Q: The target is fructokinase from Bacteroidota: MEALIRRIKDIAAENALGFTITLPDCEFVTSGYVIAMLETQNSFGDEGLRRVIGLASDTTGIMGGWNDDGLFYWDAVYIVHDREQAIELGKVNEQIAIYHIENDDLILIEI

The starting nanobody, numbered sequentially along its chain, is: EVQLVESGGGLVQAGGSLRLFCAASGFTSSNDWRAWLRQAPGKRREWVAMIRDDGKAYYADSVKDRFTISRDNAKNTVSLQMNSLKPEDTAIYFCAAGQGSTGLRESSVKHWGQGTQVTVSS

A model of the two together, with the target as the first chain:
Amino acid sequence: MEALIRRIKDIAAENALGFTITLPDCEFVTSGYVIAMLETQNSFGDEGLRRVIGLASDTTGIMGGWNDDGLFYWDAVYIVHDREQAIELGKVNEQIAIYHIENDDLILIEI
Amino acid sequence: EVQLVESGGGLVQAGGSLRLFCAASGFTSSNDWRAWLRQAPGKRREWVAMIRDDGKAYYADSVKDRFTISRDNAKNTVSLQMNSLKPEDTAIYFCAAGQGSTGLRESSVKHWGQGTQVTVSS
């Protein structure tokens, strides 16, 4: 756990604009639509990271993180490849935008 | 202490155009985005357009090809050019700002403007 946390924090420091990785191997996800799980919204700091690692490891094995003006926040995520499935899953998870990794593109969603 | 102030709303006939402006003060963040949202009477607030700090813009399907979001980082302003307006575009339009590119929700908005009314008559 502590070694994994340290590695994720190092990745986050080098990827402040955002990243999506597999756990525990910390390999970058390079394709798909990214949907953040509602259960991990507002997960910040060290406590948030431990919670997100636990939830992601028990579910999809995938997490993301972003630098918010010097504060890192974290999400467990779904990766899907079908646009319609991504939109529906985004609605269920109350997202306003869904990131598409390989196109570096966003889909805006209402709700 | 970041403040967002909208202007440019008003009454316009269907098929007309309107340009909204949003002036921001106190922003110093990198990796920020700016957005326009709208709320029609009795409806949920919906996302209209978003623009990242690098100028890449995104639109709801209902406004794509009719609306254009732009930002001037030197003046700390964001605008929304609205063309070919329809009665269903009638709403209070809100300027919003936040950070990040995934996991974005309404709760991800750090700062809200007060809103400006746009009314499109048929």

A: Every structure here is computed, and every verdict on binding comes from a prediction of the interface, not a measurement.

Q: What does G103V, in the binder's CDR3, do?

A: It ranks about the same, so the starting design remains the template, the best so far. Gly103 only grazes target Ala36, Asp75 and Gln95, while valine rests against Ala36 and Trp66. Binder Leu104 gains contact with target Leu106. Binder Arg105 gains a salt bridge to target Asp75 but loses its contacts with Ala36, Leu38 and Asn93, so gains and losses may cancel.

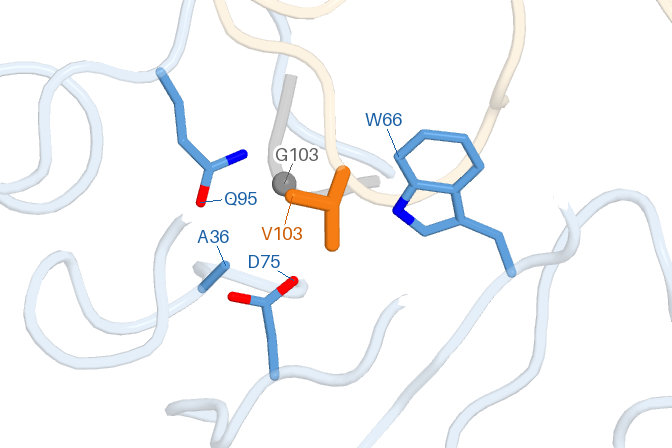
G103V is shown with the old residue in gray, the new in orange, and target Ala36, Trp66, Asp75 and Gln95 in blue. Only one of the repeated predictions is pictured each time, with dashes for its possible hydrogen bonds; the text follows the consensus of the predictions, so the two can differ.

Q: And T102F, next door?

A: Computed binding goes down. Thr102 lies against target Trp66, and with phenylalanine the model cannot place the binder reliably. The ring may be too bulky for this spot.

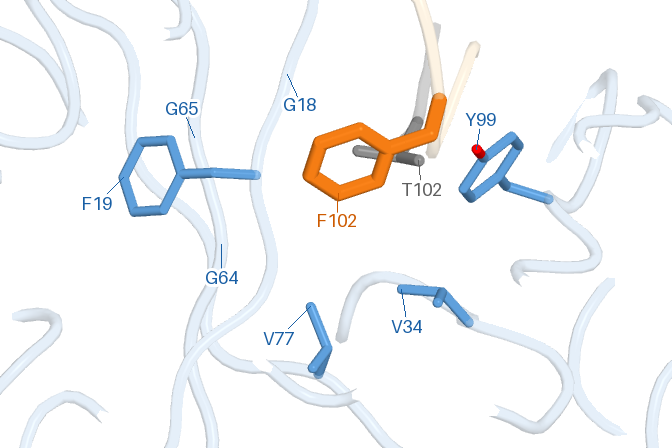
T102F is shown with target Phe19, Val34, Val77 and Tyr99.

Q: How does N31G fare in CDR1?

A: The ranking hardly moves. Asn31 leans on target Leu17, while glycine makes no lasting contact, suggesting that this packing contributes little.

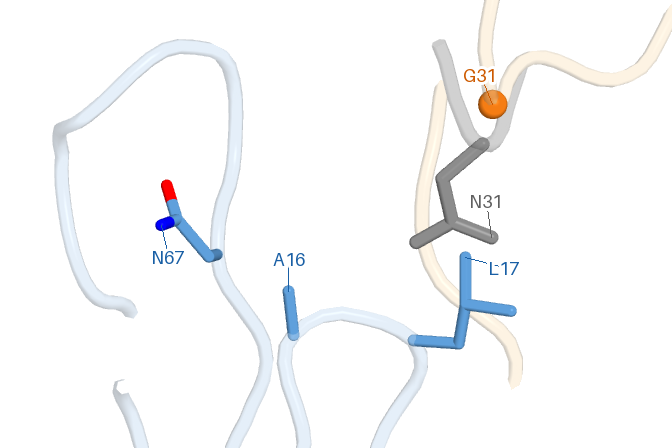
N31G appears with target Ala16, Leu17 and Asn67.

Q: What about M50W in CDR2?

A: It ranks lower. Met50 brushes target Leu106 and Leu108, and tryptophan leaves the binder's placement uncertain. A rigid double ring may not fit where a flexible chain does, even beside hydrophobic partners.

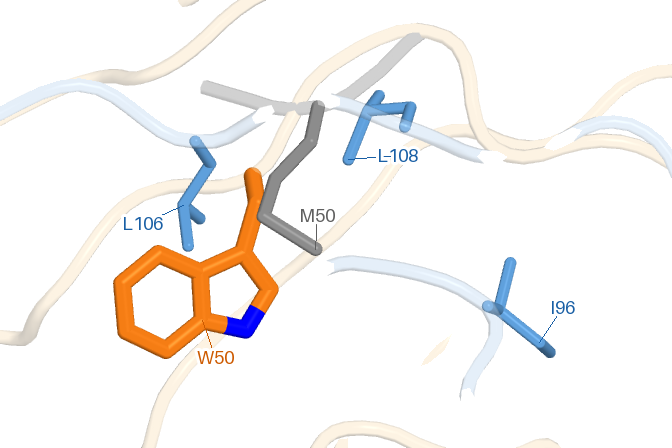
M50W is drawn with target Ile96, Leu106 and Leu108.

Q: What comes of S29R in CDR1?

A: Computed binding holds steady. Ser29 scarcely reaches target Asp69, whereas arginine lies against it and forms a salt bridge. Competition from water may make that charge pair worth little.

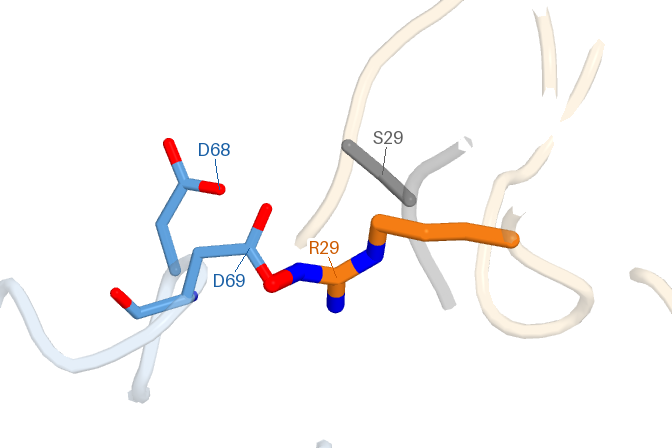
S29R is shown with target Asp68 and Asp69.

Q: Back in CDR3, what does R105K do?

A: The design is far less likely to bind, by the model. Arg105 hydrogen-bonds to the backbone of target Ala36, Met37 and Asn93 and nestles against Leu38, Gln41 and Glu94. Lysine yields no dependable pose. Positive charge alone seems insufficient, perhaps because arginine's flat guanidinium group can bridge several backbone oxygens.

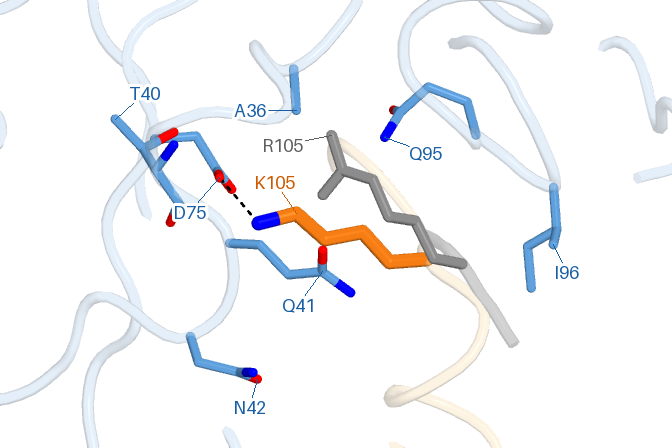
R105K appears with target Ala36, Gln41, Asp75 and Gln95.

Q: And R105L at the same position?

A: It ranks far lower, with no reliable placement. Leucine offers hydrophobic bulk, but its side chain cannot replace arginine's hydrogen bonds to the target backbone, which probably matters here.

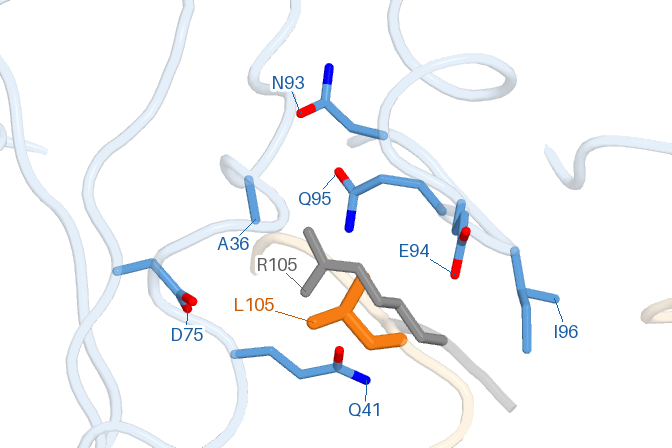
R105L is drawn with target Ala36, Gln41, Asn93 and Glu94.

Q: How does Y58H do in CDR2?

A: It comes out about level with the template. Tyr58 covers target Asp105, Leu106 and Leu108. Histidine gives up Leu108 but hydrogen-bonds to Asp105 and the Leu106 backbone, while binder Gln99 picks up target Trp66. The new contacts may offset the lost packing.

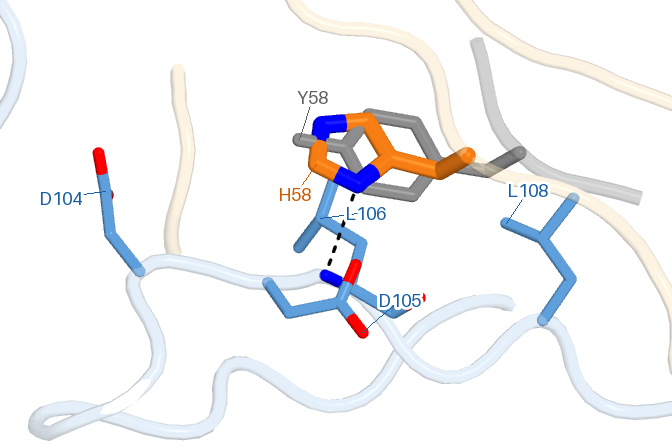
Y58H is shown with target Asp105, Leu106 and Leu108.

Q: What happens with S101F in CDR3?

A: Computed binding goes up, and this design becomes the template. Ser101 lightly touches target Leu17, Trp66, Tyr99 and Leu106, and phenylalanine skims the same group except Trp66. A ring plausibly suits these largely hydrophobic neighbors, but the contacts do not explain the gain.

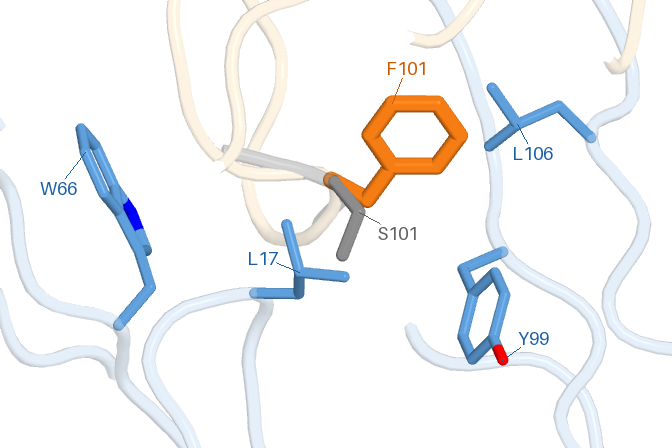
S101F appears with target Leu17, Trp66, Tyr99 and Leu106.

Q: With Phe101 in place, what does S29T do in CDR1?

A: The rank is essentially unchanged. In this template Ser29 hydrogen-bonds to target Asp69, and threonine keeps no consistent contact, so that bond looks dispensable.

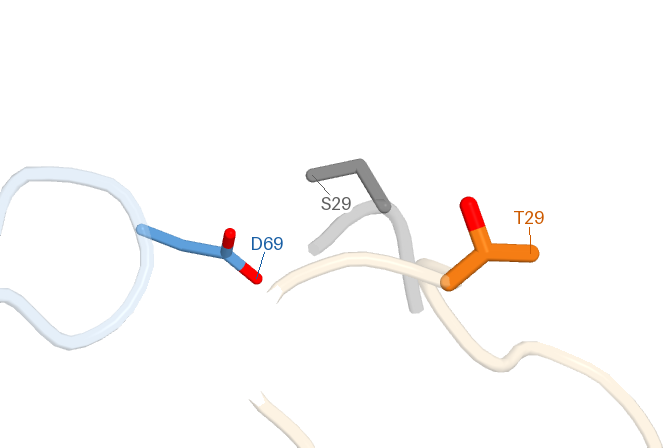
S29T is drawn with target Asp69.

Q: And R52N in CDR2?

A: By the model, binding becomes less likely. Arg52 forms a salt bridge with target Asp104, while the shorter, neutral asparagine has no stable partner. Binder Trp47 also loses contact with target Leu108. This charge pair appears to matter more than the one at target Asp69.

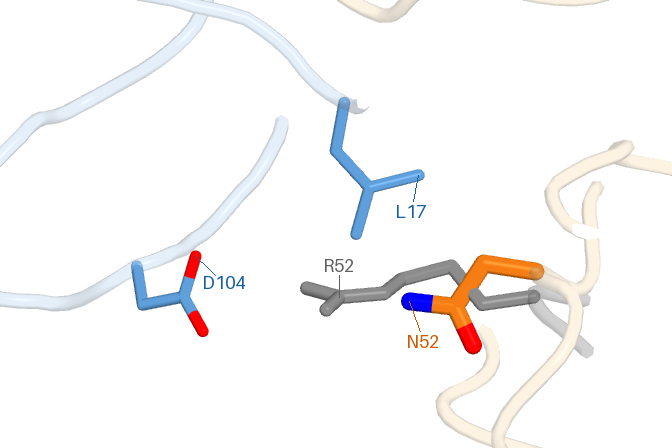
R52N is shown with target Leu17 and Asp104.

Q: What does the round with L104G, in CDR3, show?

A: Computed binding goes down sharply. Leu104 makes a backbone-to-backbone hydrogen bond with target Ile96 and sits against Ala97. With glycine, the model settles on no trustworthy pose. Glycine could make the same bond, so the leucine side chain probably helps hold the loop in position.

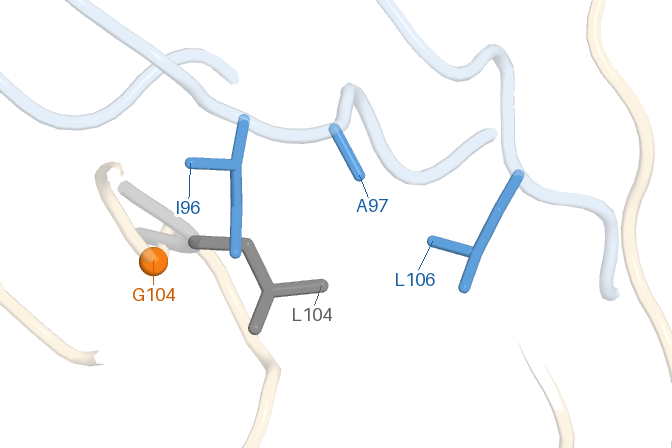
L104G appears with target Ile96, Ala97 and Leu106.

Q: How about G100D in the same loop?

A: It ranks lower. Gly100 grazes target Leu17 and Trp66, and aspartate presses more closely on Trp66. The cost may come from putting a charge against an aromatic surface, or from losing glycine's backbone freedom.

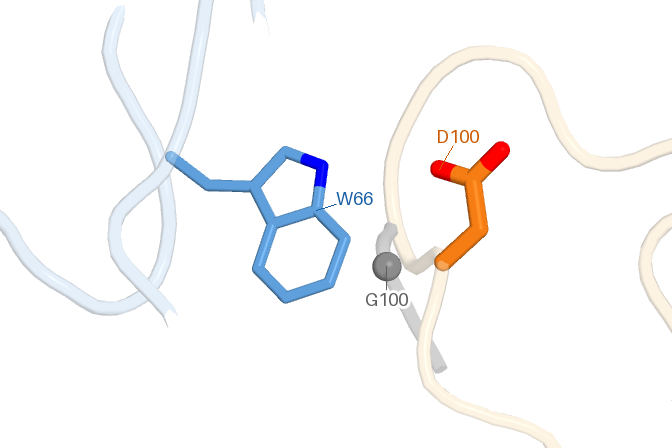
G100D is shown with target Trp66, the old binder laid onto the new pose.

Q: What does N31E do in CDR1?

A: The design is about as likely to bind, by the model. Here Asn31 hydrogen-bonds to the backbone of target Ala16 and Asn67 and rests on Leu17, while glutamate merely brushes Leu17. As with glycine, losing these contacts seems to cost little.

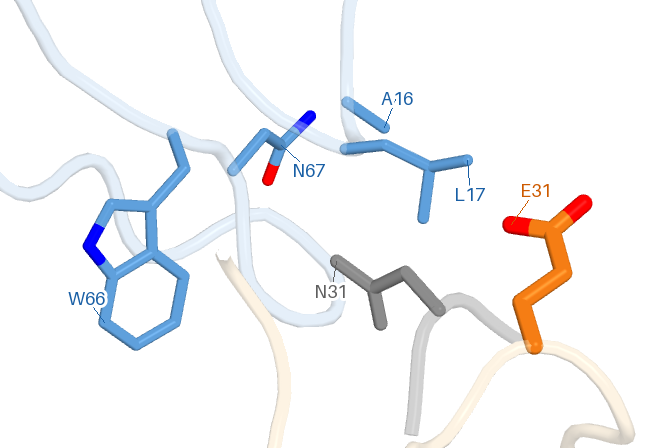
N31E is drawn with target Ala16, Leu17, Trp66 and Asn67.

Q: And R105G in CDR3?

A: Computed binding goes down. Arginine's hydrogen bonds to the backbone of target Ala36 and Asn93 vanish, along with most of its packing. Glycine only skims target Glu94 and Ile96, and binder Glu106 comes to rest on that isoleucine. A pose survives here, perhaps because glycine lets the loop adjust where lysine and leucine do not, though the template also differs.

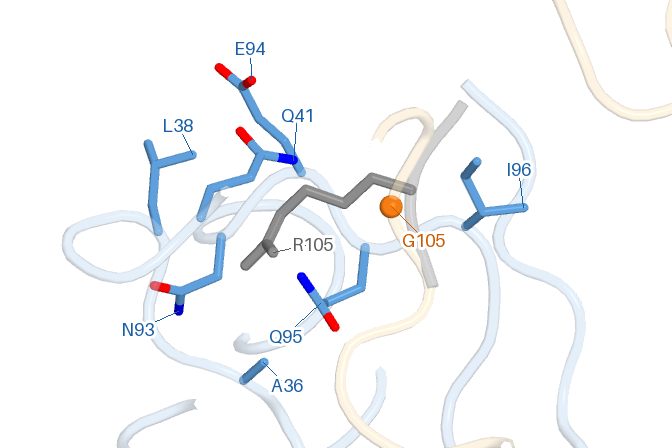
R105G appears with target Ala36, Asn93, Glu94 and Ile96.

Q: How does the round with T102V, also in CDR3, turn out?

A: It ranks about the same, and the template keeps its threonine. Thr102 lightly touches target Trp66, and valine just reaches target Asp75. Set beside the phenylalanine result, this suggests that small size matters more than the hydroxyl.

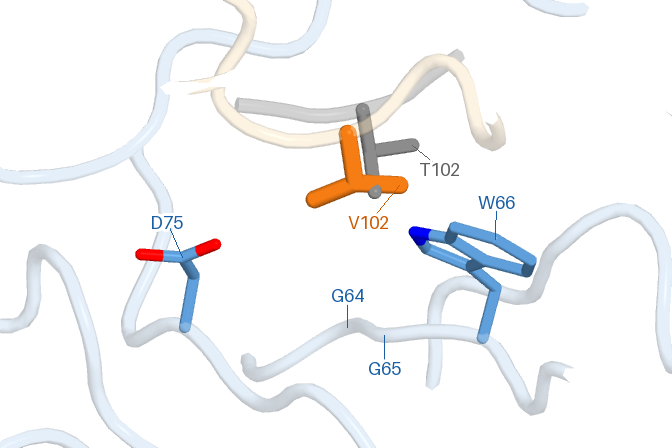
T102V is shown with target Gly64, Gly65, Trp66 and Asp75.

Q: What comes of Y58F in CDR2?

A: It ranks far higher, and the change joins S101F in the template. Without its hydroxyl, the ring still covers target Asp105, Leu106 and Leu108, so local contacts do not explain the jump. Elsewhere, binder Leu37 meets target Ile111, and binder Trp47 gains packing and a hydrogen bond to the backbone at target Ile109. Binder Glu46 no longer sits near the like-charged target Glu110, while binder Arg105 loses contact with target Gln95. Better seating of the framework may account for the gain.

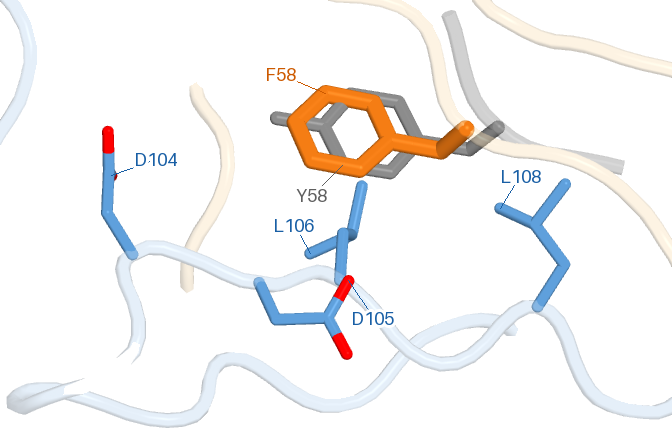
Y58F is drawn with target Asp104, Asp105, Leu106 and Leu108.

Q: On that template, how does L104F fare in CDR3?

A: The model makes it less likely to bind. Phenylalanine keeps leucine's backbone bond to target Ile96 and its packing on Ile96 and Ala97, and adds contact with Leu106 and a backbone hydrogen bond to Gln95. Binder Arg105 gains target Met37 and Gln41 but loses Leu38. Binder Asn31 and Thr102 lose target Asn67 and Tyr99, respectively. The larger ring may nudge the loops out of their preferred fit.

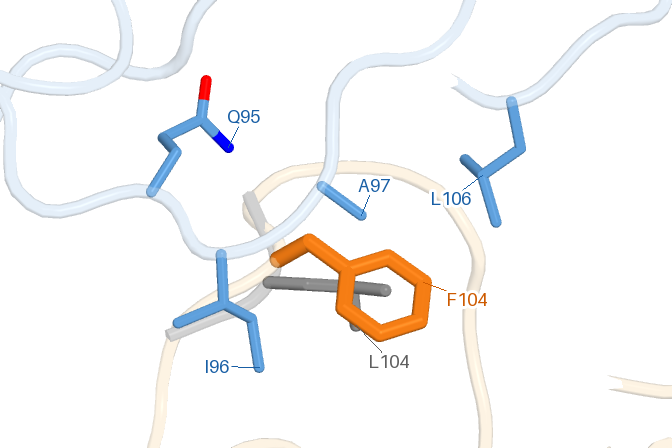
L104F appears with target Gln95, Ile96, Ala97 and Leu106.

Q: Which design is best overall?

A: The one carrying S101F and Y58F ranks far higher than the start, with a moderately confident predicted interface: EVQLVESGGGLVQAGGSLRLFCAASGFTSSNDWRAWLRQAPGKRREWVAMIRDDGKAFYADSVKDRFTISRDNAKNTVSLQMNSLKPEDTAIYFCAAGQGFTGLRESSVKHWGQGTQVTVSS

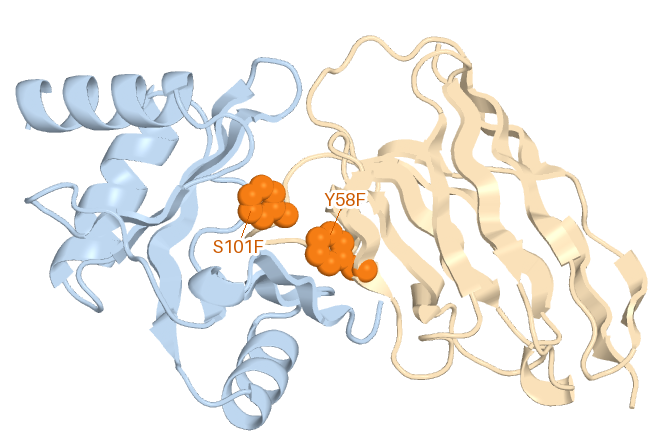
The final complex shows the target in pale blue and the binder in pale orange, with the S101F and Y58F side chains as orange spheres.

Q: What does this target want from a binder?

A: The predictions favor two anchors in CDR3: Arg105, bonding to the backbone of target Ala36 and Asn93, and Leu104, fitted against target Ile96 and Ala97. Beside them they favor Gly100, a small side chain at 102, and Phe101, which in the final model rests on target Leu17 and Tyr99.

In CDR2 they favor Phe58 and the flexible Met50 over target Leu106 and Leu108, with binder Arg52 and the untested Lys56 pairing with target Asp104. Binder framework residues Leu37, Arg44, Trp47 and Trp112, also untested, hold the target's C-terminal stretch. Binder positions 29 and 31 tolerate the changes tried.

The predictions argue against replacing binder Arg105, shrinking or enlarging Leu104, removing the charge at 52, putting aspartate at 100, or adding bulky rings at 50 and 102.